# Mutating a minibinder against an Oxalobacteraceae response regulator

The target was a response regulator transcription factor from Oxalobacteraceae, possibly just one domain of it.

Target sequence: MKKIRVLITDDHELFRRALRYLLEADPAIDVIGEASSGQEACDMAKERLAQVVCVDWRMAKMDGIETIQRLITVMPQIKIIALSAGFEHGTEAKMLAAGADIYINKEDVSGKLLPAIHAFFPRRKLVDGVAPHSGVADI

Starting minibinder: MTEIERKLLEIFNEAREESKGDGLKAAIKFLLRARKWKEEGNVKDEEAFKRVYEEHVEEFMEEAQ

Predicted structure:
């Protein structure tokens, strides 16, 4: 079974550990790496063929908006989940405008992260010769 | 008890209460709130903070299992 390749990007080491714990409990997910900066995230996403990147809004050296824009430039098909550590007016709108596919408050990841990832890759019951390929946009 | 120990225990107890037995949820709440308190300039002894902080995280992560 193909696993969804997920990259965690956050400069908070213990938060990344909690995210990895959450993600690795799901057998459909492969955590392919952890990045602590936007530059590292971009390099690793391309090197390891990430399908989903969780991007922290306020990283120390490169903000989340710049990271999102660079990720889209190097991997246009990547799915981006923007994360933020609190209520900041306008943060969600800015990250979505930069190209993030969804925004999640970090305190809500335990309930919202896995469903969001699976929503990008809905399961299809494929039978040889009856694939939804004809007339269907890619997922 | 040091200021760091007292504050982190306060955050720990709040996170546990709000998470109603969900250890991962509690760990995440604790992690985020403790870091915010540190980033507000309240921590001078970063090694002491890290030690106590990680100890509480481990406790919640054990509960999540």
């Amino acid at each position: 079974m193909k696993k969804i390749r997920v990259l965690i990007t956050d400069d908070h080491e213990l938060f990344r550990r909690a995210l990895r714990y959450l993600l690795e409990a799901d057998p459909a997910i492969d955590v392919i790496g952890e990045a602590s900066s936007g530059q590292e995230a971009c390099d690793m996403a391309k090197e390891r063929l990430a399908q989903v990147v969780c991007v922290d809004w306020r990283m120390a050296k490169m903000d989340g908006i710049e990271t999102i824009q660079r990720l889209i430039t190097v991997m246009p098909q990547i799915k981006i989940i923007a994360l933020s550590a609190g209520f900041e007016h306008g943060t969600e709108a800015k990250m979505l405008a930069a190209g993030a596919d969804i925004y999640i408050n970090k305190e809500d990841v335990s309930g919202k992260l896995l469903p969001a990832i699976h929503a990008f890759f809905p399961r299809r019951k494929l039978v040889d010769g009856v694939a939804p390929h004809s007339g269907v946009a890619d997922i | 008890m040091t200021e760091i120990e007292r504050k982190l225990l306060e955050i720990f107890n709040e996170a546990r209460e709000e998470s109603k037995g969900d250890g991962l949820k509690a760990a995440i709440k604790f992690l985020l709130r403790a870091r915010k308190w540190k980033e507000e300039g309240n921590v001078k002894d970063e090694e002491a903070f890290k030690r106590v902080y990680e100890e509480h995280v481990e406790e919640f992560m054990e509960e999540a299992q």

All structures and effects on binding described here came from computational prediction, and none was measured at the bench.

## Helix 2 and the target's Glu107

The first variant combined Leu32Asn and Arg33Leu in the binder's helix 2. Leu32 had rested against the target's Phe15, Lys106 and Glu107, while Arg33 formed a salt bridge with Glu107. The predicted affinity trailed far behind that of the parent, here the starting design. The complex could not be modelled reliably, so there were no new contacts to inspect. Putting a polar amide in a hydrophobic contact and removing a charge pair could each have hurt. Both mutations were dropped.

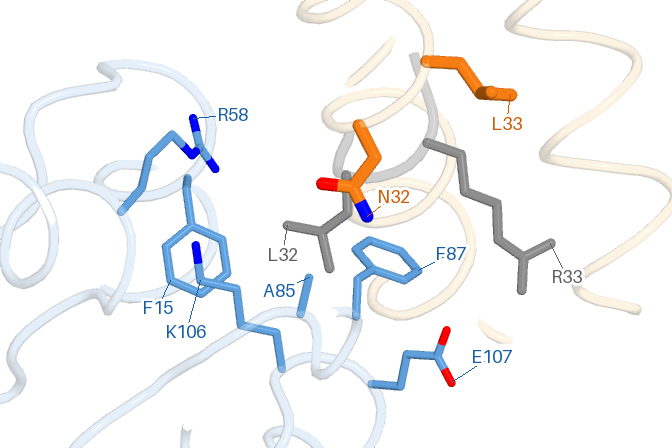
Leu32Asn and Arg33Leu, with old side chains in gray, new ones in orange, and target residues including Phe15, Lys106 and Glu107 in blue. Only one of the repeated predictions is pictured each time, with dashes for its possible hydrogen bonds; a bond that most other predictions lack is treated as absent in the text.

Lys29His replaced the binder's other salt-bridge partner for the target's Glu107. The prediction flagged it as probably looser than the parent. His29 made no lasting contact with the target. Histidine is shorter than lysine and mostly uncharged at neutral pH, which likely made it a poor partner for the carboxylate. Lys29 stayed.

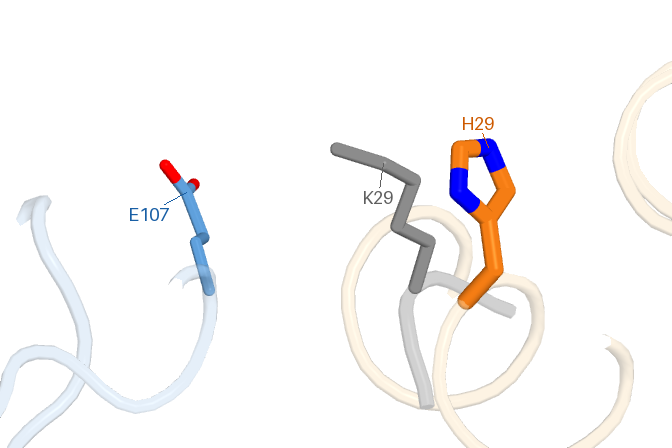
Lys29His with the target's Glu107.

Leu32Val shortened the side chain that lay against the target's Phe15, Lys106 and Glu107. In this variant, predicted recognition of the target improved, and it became the new parent. Val32 gave up Phe15, kept Lys106 and Glu107, and picked up Ala85. The binder's Lys25 and Ile28 also reached the target's Ser110, and the binder's Arg35 met the target's Arg58. Those changes along the helix suggest that a smaller, still hydrophobic residue let it settle more comfortably.

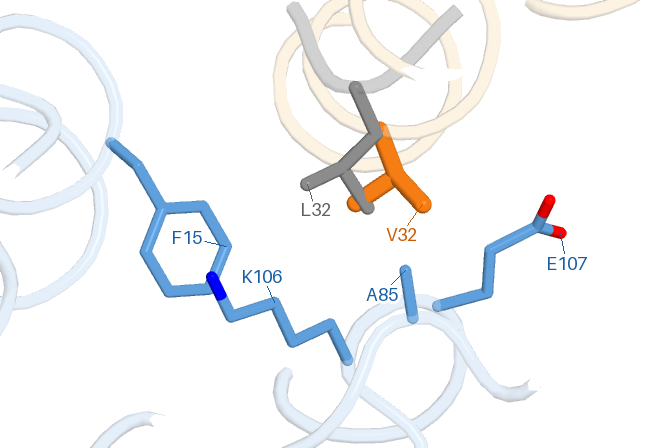
Leu32Val with the target's Phe15, Ala85, Lys106 and Glu107.

Arg33Phe came together with Val57Ile in helix 3. Arg33 had both leaned on the target's Glu107 and paired with its charge, whereas Val57 only grazed the target's Leu14. Taken as a pair, the mutations appeared to strongly disfavor binding in the model and were discarded. Phe33 still touched Glu107 but could not form a salt bridge, and Ile57 sat more fully against Leu14. Elsewhere, the binder's Arg35 approached the target's similarly charged Lys106, and the binder's Leu31 lost the target's His12. I would suspect the missing salt bridge, although neither mutation was tested alone.

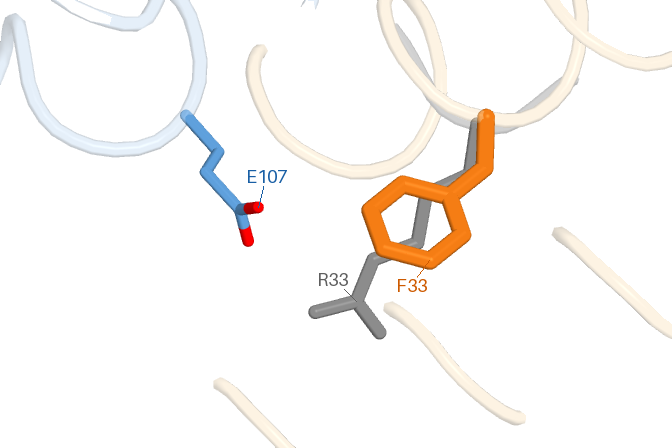
Arg33Phe with the target's Glu107.

## The edges of the interface

Glu39Tyr and Ala64Ile changed two widely separated binder positions. Glu39 had formed a salt bridge with the target's Arg58. Ala64 had nestled against the target's Tyr21 and hydrogen-bonded to it through the backbone. The computed affinity of this variant fell short of the parent's, so it was set aside. Tyr39 lay against Arg58 without the charge pairing. Ile64 preserved alanine's interactions, but the neighboring Gln65 lost Tyr21. Either the lost salt bridge or the added bulk near the binder's C-terminus could have been responsible.

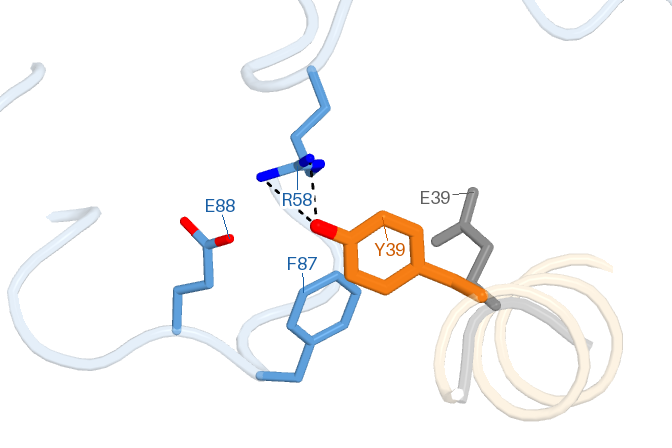
Glu39Tyr with the target's Arg58, Phe87 and Glu88.

Lys36Ile altered a binder residue that touched Phe87 in a target loop. It came out as probably indistinguishable from the parent in predicted binding. Ile36 contacted the target's Ala85 instead, while the binder's Lys25 and Arg35 slipped away from the target's Ser110 and Arg58, respectively. One nonpolar contact seems to have been traded for another, with little need for the positive charge. The parent kept Lys36.

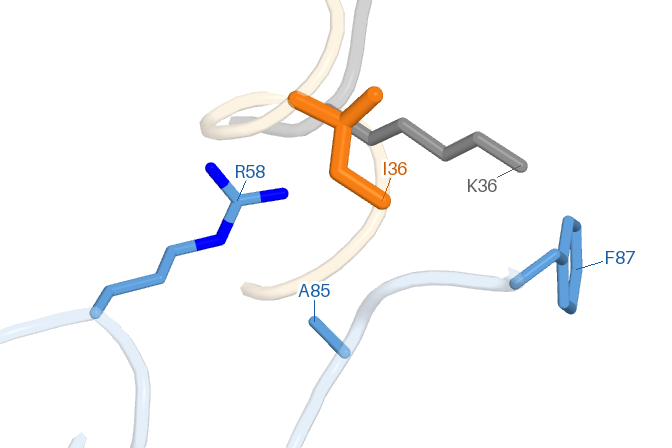
Lys36Ile with the target's Arg58, Ala85 and Phe87.

## The hydrophobic center

Ile28Met put a longer, more flexible side chain where the binder met the target's Val109 and Ser110. Modelled recognition of the target was about equal to the parent's. Met28 held those contacts and extended to the target's Phe15, Ala18, Leu19 and Leu22, and the binder's Met61 gained Ala18 as well. The contacts alone did not explain why so much extra packing brought no benefit, though the cost of immobilizing methionine may have offset it. Ile28 was retained.

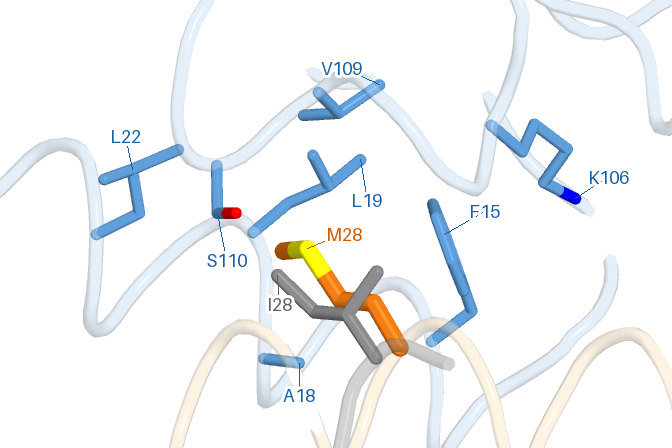
Ile28Met with the target's Phe15, Ala18, Leu19, Leu22, Val109 and Ser110.

Ile28Val and Arg33Lys shortened both the residue against the target's Val109 and Ser110 and the arginine paired with its Glu107. Together they appeared to disfavor predicted binding heavily, and neither was kept. No trustworthy bound arrangement emerged. Valine may have underfilled the hydrophobic contact, or lysine may have lacked the reach and hydrogen-bonding geometry of arginine. Substitutions that look conservative on paper are not necessarily safe in combination.

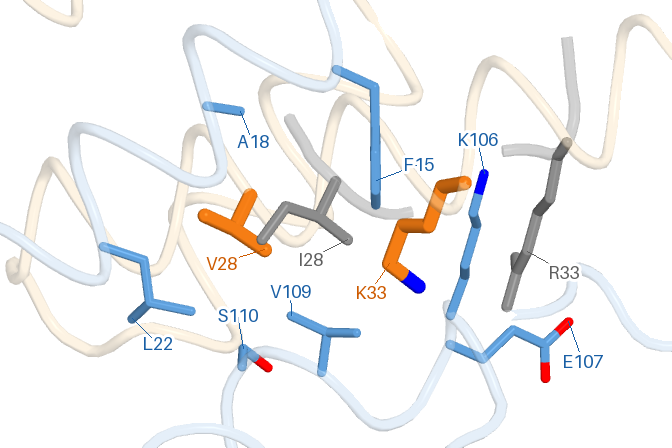
Ile28Val and Arg33Lys with target residues including Phe15, Glu107, Val109 and Ser110.

Val57Phe placed an aromatic ring on the binder's helix 3, where valine had only brushed the target's Leu14. The predicted affinity conferred by Val57Phe exceeded that of the parent, and the mutation was carried forward alongside Leu32Val. Phe57 spread across the target's Leu14, Arg17 and Ala18, probably covering surface that valine was too small to reach. Helix 2 adjusted too: Val32 gained the target's Phe87 and Lys29 pressed against Glu107, while Lys25 and Ile28 left Ser110.

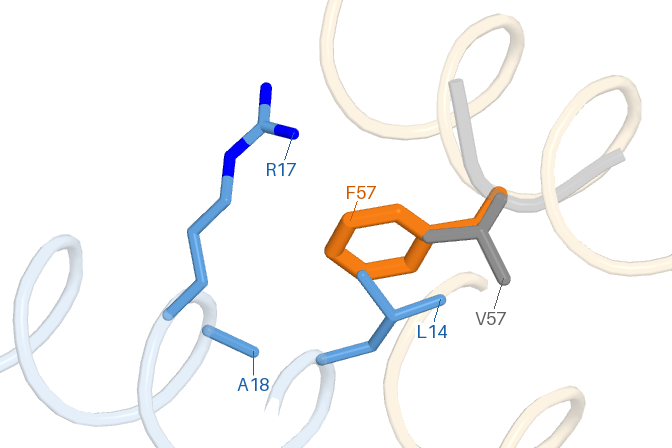
Val57Phe with the target's Leu14, Arg17 and Ala18.

Val32Asp introduced a negative charge where the binder now touched the target's Ala85, Phe87, Lys106 and Glu107. The model flagged it as probably much looser than the parent, and Val32 stayed. Asp32 held on to Glu107 alone, bringing like charges together, and the binder's Arg35 ended up near the target's positive Lys106. Repulsion and lost nonpolar packing were the likely causes. This fitted the other results at position 32, where the hydrophobic leucine and valine were accommodated and the variant containing asparagine fared badly.

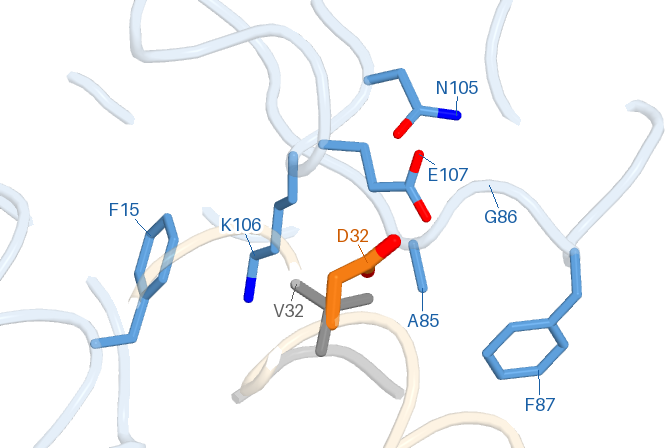
Val32Asp with target residues including Ala85, Phe87, Lys106 and Glu107.

## Peripheral side chains and the target's Tyr21

Glu62Lys reversed the charge of a helix 3 residue that had no consistent contact with the target. Predicted recognition in this variant was on a par with the parent's. Lys62 did not engage the target either, which probably explains the indifference. The binder's Val32 lost the target's Phe87 at no evident cost. The mutation was not adopted.

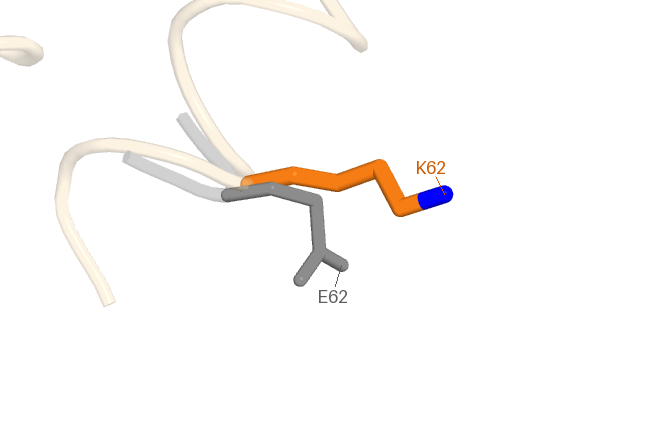
Glu62Lys, with no target residue near enough to be drawn.

Lys36Arg kept the positive charge on the binder residue beside the target's Phe87. Taken on its own, it appeared to be binding-neutral in the prediction, so the parent was unchanged. Arg36 lay against Phe87 as lysine had, while the binder's Val32 again lost that ring. With lysine, isoleucine and arginine all performing similarly, position 36 looked permissive.

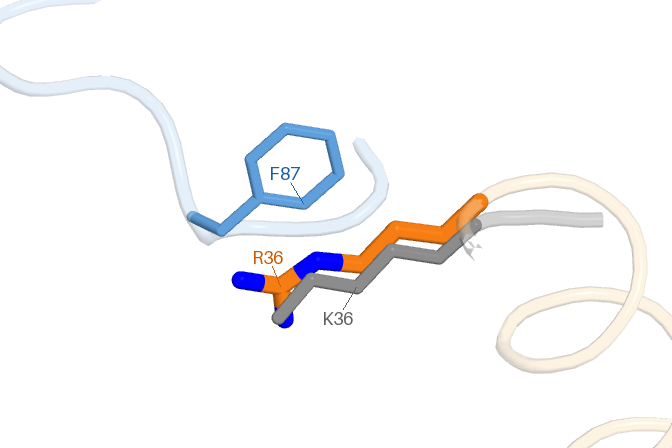
Lys36Arg with the target's Phe87.

Lys29Arg was paired with Ala64Lys. The binder's Lys29 had rested on the target's Glu107 and formed a salt bridge with it, and Ala64 had supplied packing and a backbone hydrogen bond to the target's Tyr21. The modelled affinity trailed that of the parent, and both mutations were rejected. Arg29 still touched Glu107 but lost the salt bridge despite its charge, and Lys64 had no stable contact with the target. Either loss could have accounted for the decline.

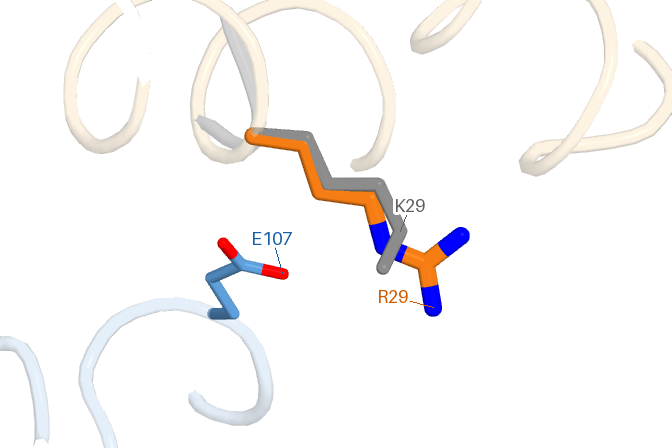
Lys29Arg with the target's Glu107.

Ala64Trp changed only the small binder residue tucked against the target's Tyr21. It was flagged as a probably looser binder than the parent and was not kept. Trp64 did not stack on the tyrosine, and both the packing and the backbone hydrogen bond disappeared. The binder's Glu54 gained the target's Leu14, while Val32 lost Phe87. A small residue probably helped the end of helix 3 approach Tyr21. Isoleucine had preserved the local contacts, but every variant with something larger than alanine here ranked below its parent.

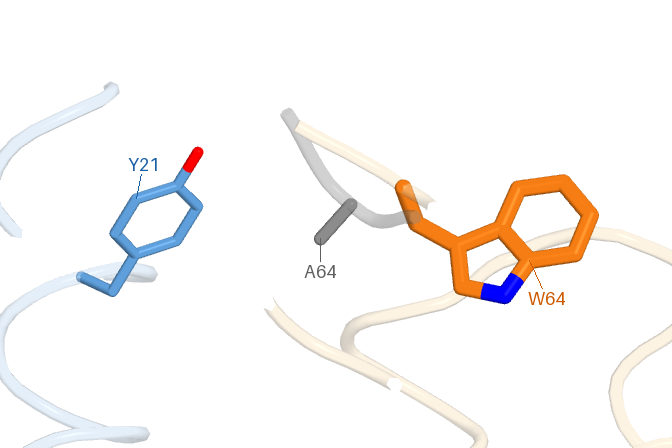
Ala64Trp with the target's Tyr21.

## Helix 3 beside the target's His12 and Leu14

Tyr53Glu and Glu54Lys changed adjacent binder residues. Tyr53 had hydrogen-bonded to the target's His12 and packed against Leu14, which Glu54 scarcely reached. Predicted recognition of the target improved over the parent, and both mutations were carried forward. Glu53 maintained the tyrosine's interactions. Lys54 lay against Leu14, though it also came close to the target's positive Arg17. Elsewhere, the binder's Ile28 regained the target's Ser110, Val32 lost Phe87, and Arg35 lost a salt bridge to the target's Asp11. Better coverage of Leu14 may have helped, but these mixed changes gave no clear explanation, and the credit belonged to the pair.

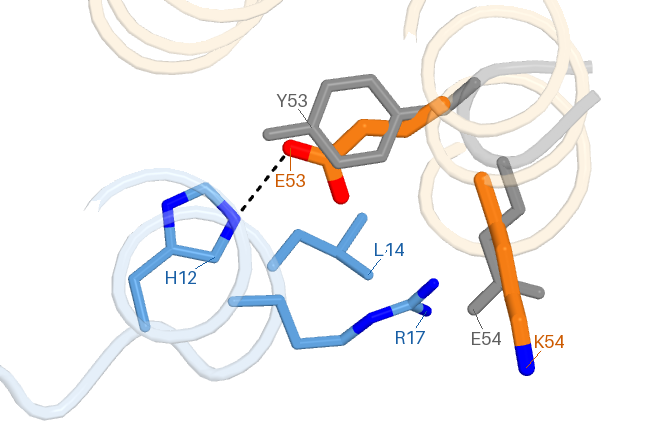
Tyr53Glu and Glu54Lys with the target's His12, Leu14 and Arg17.

Glu53Gln removed the charge from the binder residue that hydrogen-bonded to the target's His12 and touched Leu14. By itself it appeared to leave predicted binding about the same, and Glu53 stayed. Gln53 kept Leu14 but lost the hydrogen bond. The binder's Leu31 and Arg35 also lost interactions with His12, while Arg35 recovered its salt bridge to the target's Asp11. Neither the charge nor the hydrogen bond at position 53 seemed essential, perhaps because the restored salt bridge compensated.

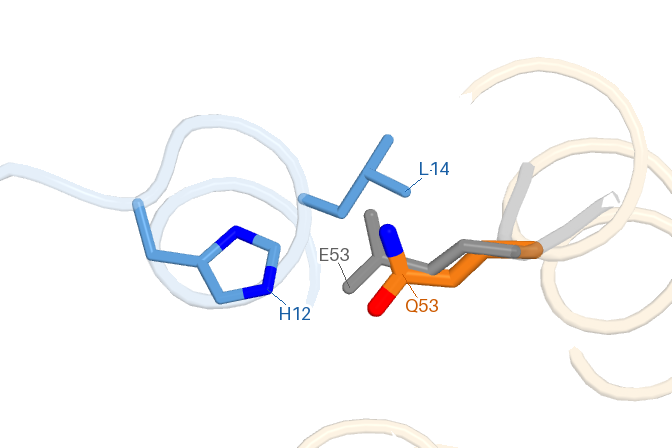
Glu53Gln with the target's His12 and Leu14.

## What the predictions favored for this target

The best design carried Leu32Val, Tyr53Glu, Glu54Lys and Val57Phe. It had a confidently modelled interface and was predicted to bind far better than the starting minibinder.

Final sequence: MTEIERKLLEIFNEAREESKGDGLKAAIKFLVRARKWKEEGNVKDEEAFKRVEKEHFEEFMEEAQ

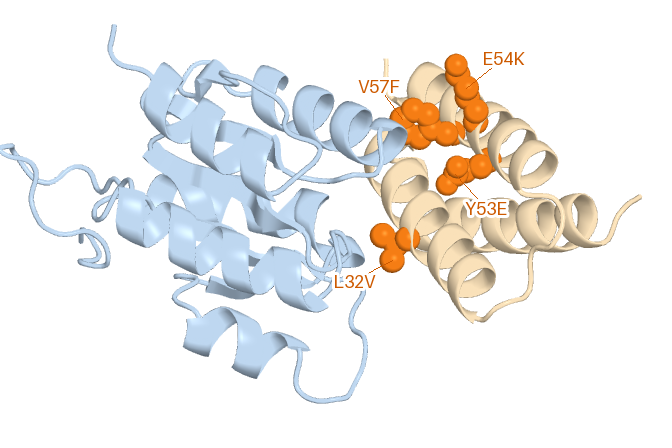
The final complex, with the target in pale blue, the binder in pale orange, and side chains that differ from the start as orange spheres.

The predictions favored hydrophobic side chains sized to each site. On the binder, that meant a compact valine at 32 against the target's Ala85, Lys106 and Glu107, and a large phenylalanine at 57 across the target's Leu14, Arg17 and Ala18. Isoleucine and methionine served equally at 28, and alanine did best at 64 beside the target's Tyr21. The binder's Leu24, Leu31 and Met61 added nonpolar contacts but were never varied.

Around that core, the favored design paired the binder's Lys29 and Arg33 with the target's Glu107, Glu39 with the target's Arg58, and Glu58 with the target's Arg17. Lys29 had direct support from a single mutation. Every variant lacking Arg33 was predicted to be far worse, but each carried a second change, as did the only test of Glu39, and Glu58 went untested. Next to the target's Leu14, the predictions favored binder Glu53 or Gln53 together with Lys54, while positions 36 and 62 tolerated the substitutions tried.

The changes the predictions argued against were an acid at binder position 32, bulk at 64, and substitutions that broke the salt bridges to the target's Glu107.